# Mutations in a minibinder against an SMI1/KNR4 family protein

The target is an SMI1/KNR4 family protein from Streptomycetaceae.

Target sequence: MCIRDGPYLGGGTWERLFEELGTRLPAEYVALMDRYGAGCWGDWLRFHTPLRTDGGFRRLAEQNAEAYRGAIGGWRAEDPFPVWPEPGGLLAFATSNDADVLGWLTEGPDPDAWPLVVWPRHAPQGPPLPYGLVDTLLAWQRGRFETEGLPGLDRDDDPVEFALFEPWDATAYW

Starting binder: MDAKKLKKEFKKLTPEQLKETANDILDQYDPGAQPFILGFLLYVAHKAGLGEEYKQAIIDAYNAR

Here is the predicted structure of the unmutated complex.
């Protein structure tokens, strides 16, 4: 449903979210969300709605932390990252159609320095990604980057600007 | 999982059939992944243009777990 004109962020404010989380978030993420809002990139990567008034962003981050810690035998990382709100912990902000997770390692007081990571569902945990969020999305959608959990897009199927992003609306659970 | 294919299948279902389908899909994933698969299923319903009765059926399947 692409009939909504402006970005959907969830009705709250960045100030309230940062207070709720106890931290700010990377400026590039905030700018990306302010421009596009929550939704699905590449028919694959769904960004959580950041400014929900019901605490949903934090709730999904906490559910991811529980999932990461509870993974036994299947897809558990051999040497797992800490998970938010632990110091340096993995803070999720997006998930794939197959429950791969995109997030930051919250290492230190400067969110703009936080490494970006993917926790893939069907492969071992890899190192932090070599790029920040916006560069990763651009390279991925241009067919110049893929990794476990962010598979290559078929660039020949549809016009890029129409196929690349499907916005949420106020009925989104995420 | 192929969102385009699943969208076409969702359009053929009643809300009760969708609840059953959502339950079957959720069963394929461990409990830790299920909240995020719920998000995927709701996205598919959104793309399919399904109304709140259908979305609630998916949510009900998840909440019964």
């Amino acid at each position: 449903m692409c009939i909504r004109d402006g970005p959907y962020l969830g009705g709250g404010t960045w100030e309230r979210l940062f207070e709720e989380l106890g931290t700010r978030l990377p400026a590039e993420y905030v700018a990306l969300m302010d421009r596009y809002g929550a939704g699905c990139w590449g028919d694959w990567l769904r960004f959580h709605t950041p400014l929900r008034t019901d605490g949903g962003f934090r709730r999904l981050a906490e559910q991811n932390a529980e999932a990461y810690r509870g993974a036994i035998g299947g897809w558990r990382a051999e040497d797992p990252f800490p998970v938010w709100p632990e110091p340096g912990g993995l803070l999720a902000f997006a998930t794939s159609n197959d429950a791969d997770v995109l997030g930051w390692l919250t290492e230190g007081p400067d969110p703009d320095a936080w490494p970006l990571v993917v926790w893939p569902r069907h492969a071992p945990q890899g190192p932090p990604l070599p790029y920040g969020l916006v560069d990763t999305l651009l390279a991925w959608q241009r067919g110049r980057f893929e990794t476990e959990g962010l598979p290559g897009l078929d660039r020949d199927d549809d016009p890029v600007e129409f196929a690349l992003f499907e916005p949420w609306d106020a009925t989104a659970y995420w | 999982m192929d969102a385009k294919k699943l969208k076409k299948e969702f359009k053929k279902l009643t809300p009760e059939q969708l609840k059953e389908t959502a339950n079957d899909i959720l069963d394929q994933y461990d409990p830790g992944a299920q909240p995020f698969i719920l998000g995927f299923l709701l996205y598919v319903a959104h793309k399919a243009g399904l109304g709140e009765e259908y979305k609630q059926a998916i949510i009900d399947a998840y909440n019964a777990r």

Every structure here, and every rise, fall or lack of change in binding, is computed rather than measured.

## Helix 3 and helix 4

The first step, F36L, replaces a binder helix 3 ring that lies against target Q63, N64, T95, A99 and W174. The predicted effect is negative. Leucine keeps the backbone hydrogen bond to target R46 but loses Q63 and W174, suggesting that it fills the site less well.

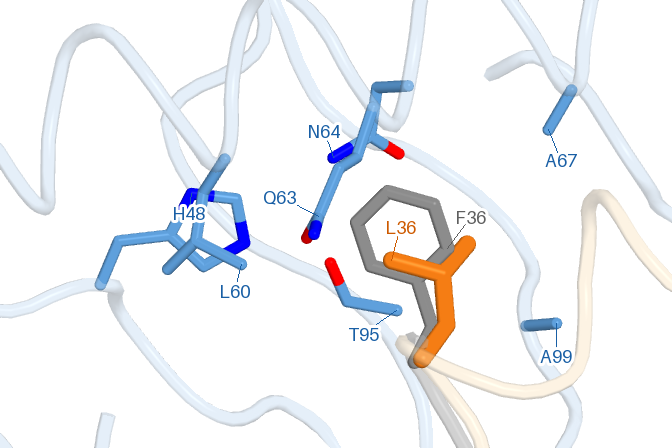
F36L near target Q63, N64, T95 and A99, with the old side chain gray, the new one orange and target residues blue. Throughout, dashed lines are the polar contacts of just the one model drawn; the text counts only contacts that most of the models share.

P35D, again on the starting design, changes a proline resting on target Q63. Computed binding goes down. The variant has no reliable pose, so the cause is uncertain; proline may help shape the beginning of helix 3.

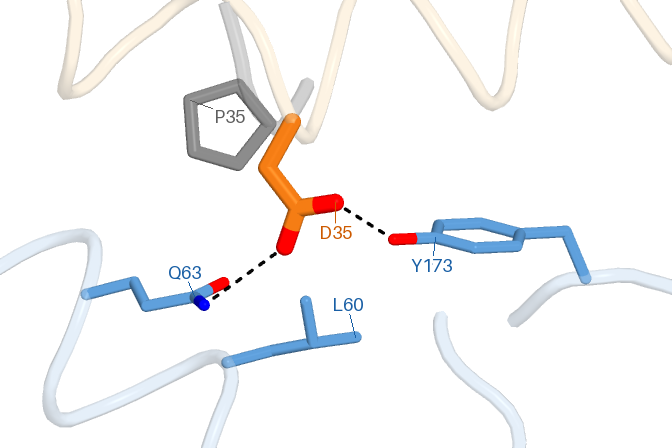
P35D with target L60, Q63 and Y173.

G32L adds a side chain where the binder's glycine only grazes target A67. It is predicted to be harmful. Leucine reaches target E66 and A67, but binder P35 leaves Q63, perhaps because the added bulk displaces the helix.

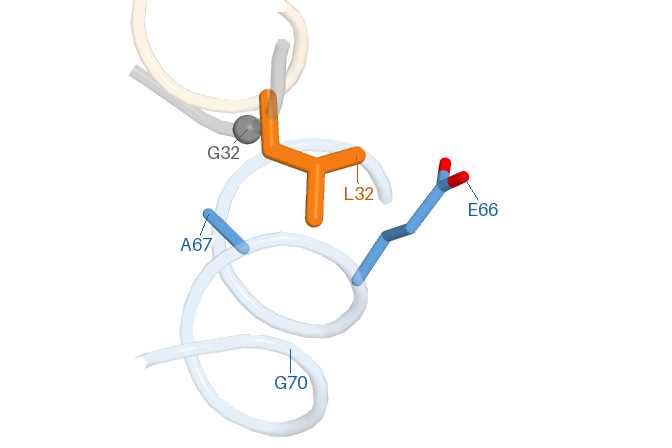
G32L with target E66, A67 and G70.

I59K alters a helix 4 residue that has no lasting contact with the target. The predicted effect is strongly negative, and the binder cannot be placed with confidence. Lysine may disturb the binder's own hydrophobic packing.

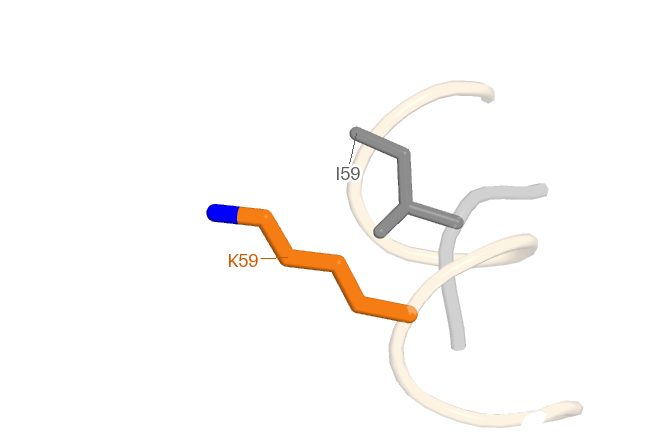
I59K laid onto the earlier design's pose, with no target residue close enough to draw.

Y43F removes the hydroxyl from a helix 3 tyrosine that contacts target C40, R46, E166 and W168 and hydrogen-bonds to D43. The mutation is predicted to be harmless. The ring keeps its packing and adds target W174, which binder F36 loses, so the hydrogen bond appears dispensable. The starting sequence remains the working design.

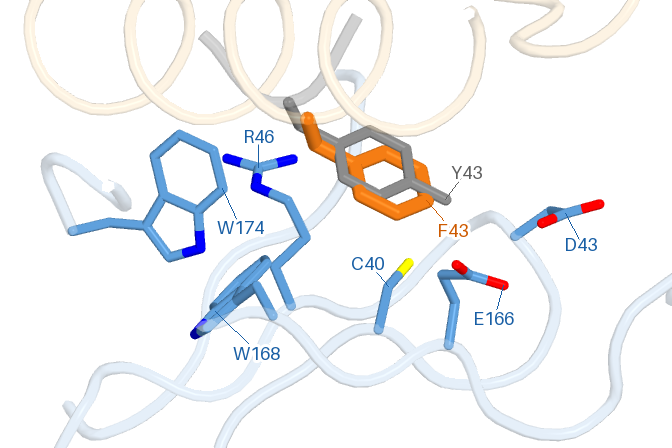
Y43F among target C40, D43, R46, E166, W168 and W174.

## The middle of helix 3 and the preceding loop

G39N replaces a glycine in faint contact with target R46, W168 and W174. Computed binding goes up, and this variant becomes the working design. Asparagine packs against W174, plausibly filling space that glycine leaves empty. Elsewhere, binder M1 gains a backbone hydrogen bond to target D98 and binder K47 a salt bridge to target E166, while binder P35 and Y43 stop packing on target Q63 and E166, respectively.

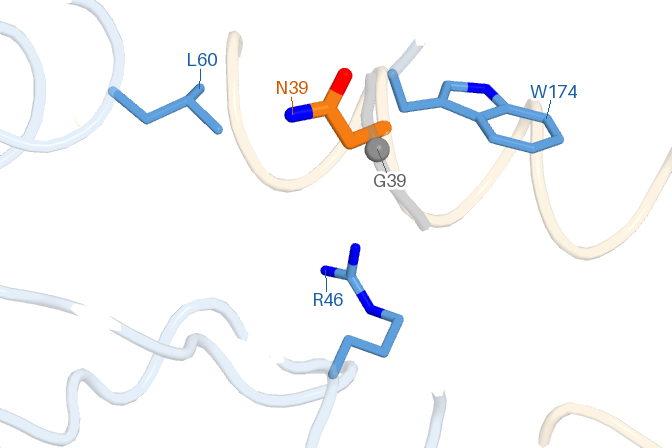
G39N with target R46, L60 and W174.

In the binder's loop, Y29T removes a tyrosine that hydrogen-bonds to target D98. The predicted effect is neutral. Threonine merely brushes target R121, which suggests that the bond contributes little.

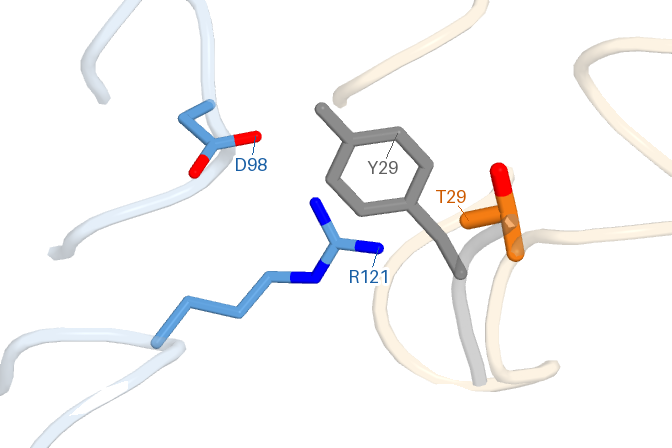
Y29T beside target D98 and R121.

Y29N exchanges the same D98-bonded tyrosine for an amide. Computed binding hardly moves. Asparagine hydrogen-bonds to target R121 instead, and the position seems tolerant of small polar residues. The working design keeps Y29.

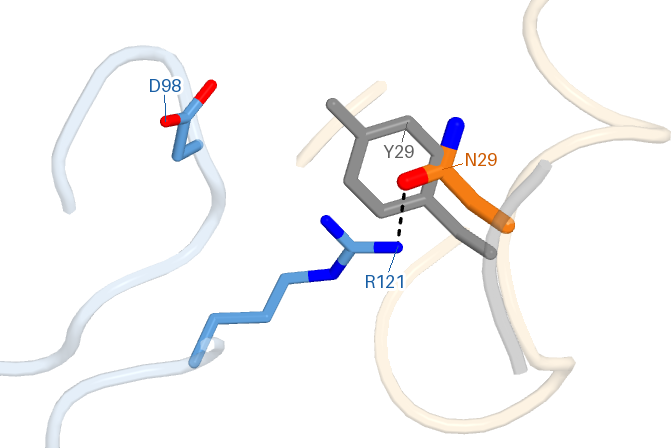
Y29N beside target D98 and R121.

## The face of helix 3 and its neighbors

F36E substitutes an acid for the ring, which in the working design touches target Q63, N64 and T95. It is predicted to be harmless but is not kept. Glutamate hydrogen-bonds to target H48, N64 and T95, bonds to R46 through its backbone, and packs on N64, T95 and A99. These polar contacts, which leucine cannot offer through its side chain, may compensate for the missing ring.

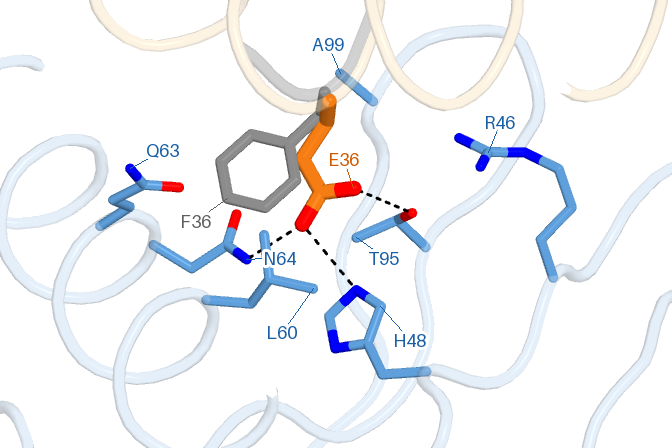
F36E among target R46, H48, Q63, N64, T95 and A99.

Y54H changes a helix 4 tyrosine with no persistent target partner. Computed binding stays about level. Histidine finds no partner either, consistent with a position outside the interface.

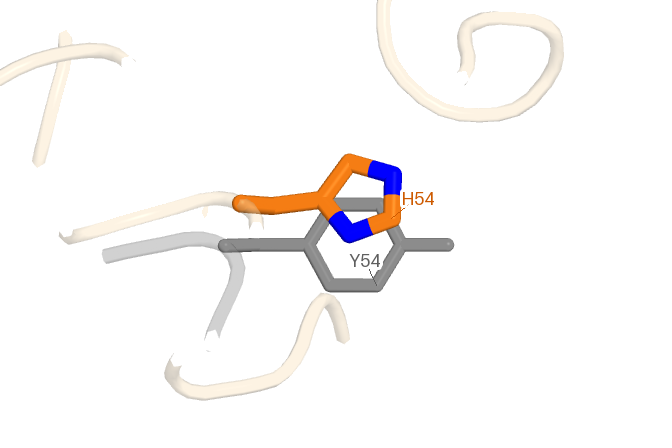
Y54H, with no target residue close enough to draw.

L42I swaps a helix 3 leucine lying on target W174 for its isomer. The predicted effect is negligible. Isoleucine only skims target Y173, so the lost packing is probably minor.

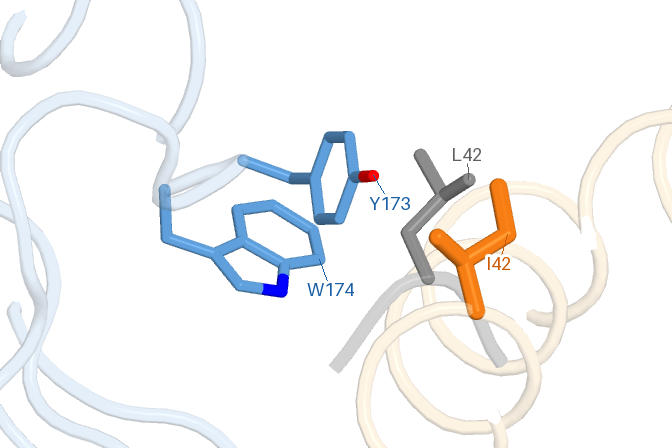
L42I near target Y173 and W174.

Y43F is now tested alongside binder N39, where the tyrosine contacts target C40, R46 and W168 and hydrogen-bonds to E166. Computed binding is essentially unchanged. Phenylalanine retains only R46 and W168, again implying that the ring matters more than the hydroxyl.

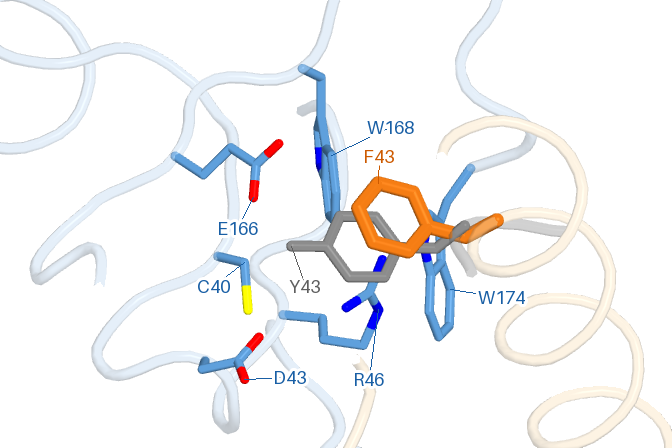
Y43F with target C40, D43, R46, E166, W168 and W174.

F36K puts a positive charge in place of the ring touching target Q63, N64 and T95. The mutation is predicted to be very harmful. Lysine hydrogen-bonds to target N64, makes the backbone bond to R46 and reaches T95, A99, V101 and W174, but the binder's M1 and K47 lose their bonds to target D98 and E166. Since glutamate is tolerated, the sign of the charge may matter in a site near target R46 and H48. The working design still carries only G39N.

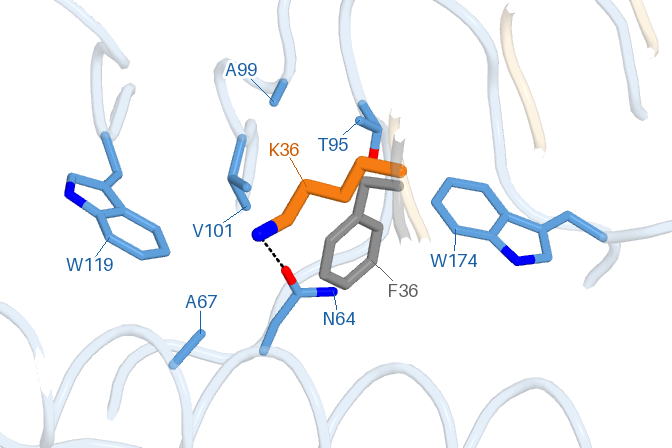
F36K among target N64, T95, A99, V101 and W174.

Y43W enlarges the ring that sits against target C40, R46 and W168 and hydrogen-bonds to E166. The predicted effect is strongly positive, and the mutation joins G39N in the working design. Tryptophan packs on target R46 and W174, giving up the other contacts, and binder N39 gains target Y173. The broad indole probably covers the arginine and tryptophan better than a smaller ring, since phenylalanine reaches both in the earlier background without benefit.

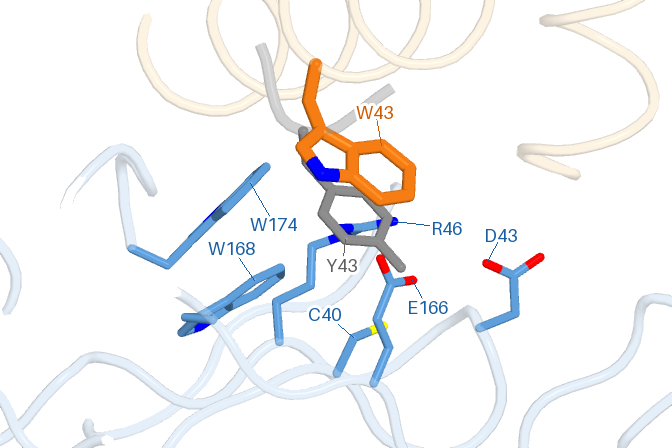
Y43W with target C40, D43, R46, E166, W168 and W174.

## Helix 1, the loop and the start of helix 3

A3V enlarges a helix 1 alanine that lightly touches target D43, R46 and N97. Computed binding goes down sharply. Valine still grazes D43 and N97, and binder D2 no longer sits near the like-charged target D43, which should if anything help. The contacts do not account for the loss.

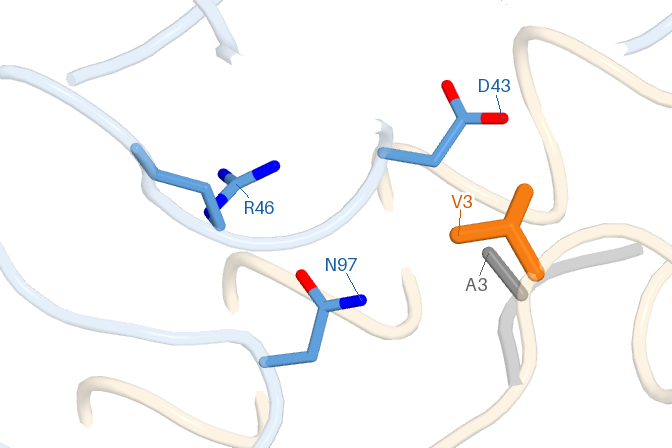
A3V near target D43, R46 and N97.

D30K reverses the charge of a binder loop residue that forms a salt bridge with target R121. The predicted effect is strongly negative. No dependable pose emerges, but replacing attraction to the arginine with repulsion is a likely cause.

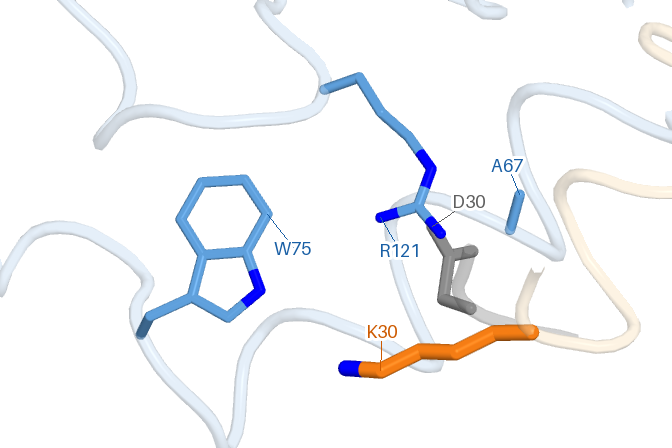
D30K with target A67, W75 and R121.

F36H replaces a ring that now contacts target L60, Q63, N64, T95 and Y173. It is predicted to be very harmful. Histidine keeps L60, N64 and T95 and hydrogen-bonds to N64, but loses Q63 and Y173, while binder W43 comes off target W174. It may supply neither the full packing of phenylalanine nor the polar network of glutamate.

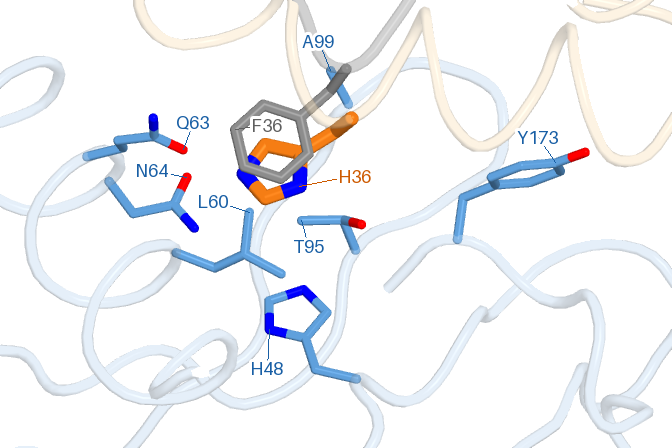
F36H among target H48, L60, Q63, N64, T95 and Y173.

G32W introduces a large ring where glycine just reaches target A67 and R121. Computed binding goes down steeply. Tryptophan contacts target A67, A71, R76, W119 and R121, but the binder shifts. Despite added packing by its Y29, F36 and W43, it loses the M1 backbone bonds to target N97 and D98. As with leucine, bulk here seems to unsettle other contacts.

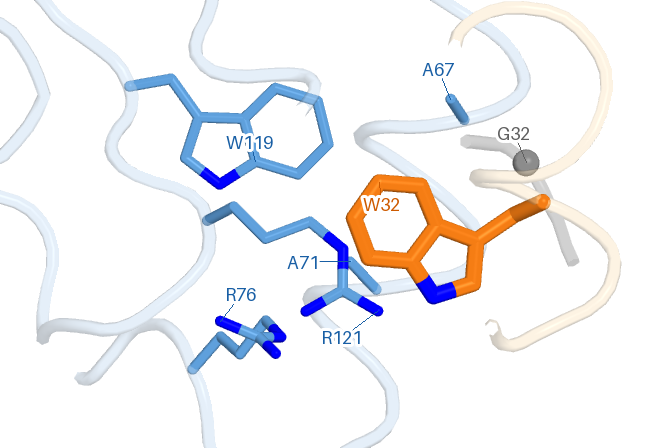
G32W among target A67, A71, R76, W119 and R121.

## The resulting interface

The best design carries G39N and Y43W. Its predicted binding is far better than that of the start, and its interface is modelled with confidence.

Final binder: MDAKKLKKEFKKLTPEQLKETANDILDQYDPGAQPFILNFLLWVAHKAGLGEEYKQAIIDAYNAR

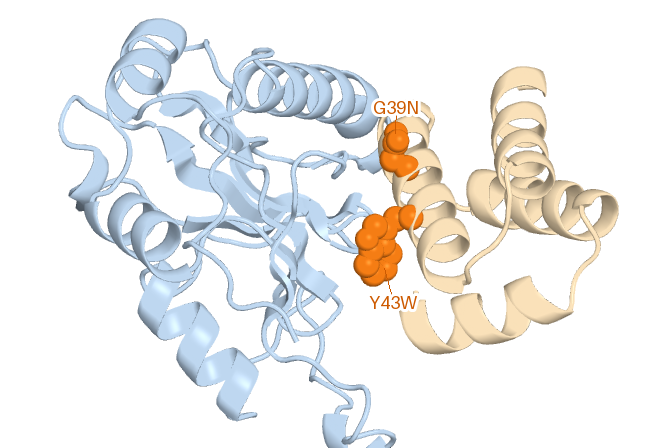
The whole final complex, with the target pale blue, the binder pale orange and side chains that differ from the start as orange spheres.

The predictions favor a binder that presents a largely aromatic helix 3. Tryptophan is preferred at binder position 43, against target R46 and W174, and asparagine does better than glycine at 39, beside target Y173. Position 36, facing target L60, Q63, N64 and T95, suits phenylalanine, with glutamate comparable in the one background tested. Binder I37 on target D98 and A99, and binder F40 on target R46, N97 and W174, extend this face but remain unvaried.

Around it, the models support keeping an acid at binder position 30 opposite target R121. They also show a salt bridge from binder K47 to target E166 and backbone bonds from binder M1 to target N97 and D98. Binder positions 29, 42 and 54 accept the substitutions tried. The predictions disfavor bulk at 32, valine at 3, aspartate in place of P35, leucine or histidine at 36, and lysine at 30, 36 or 59.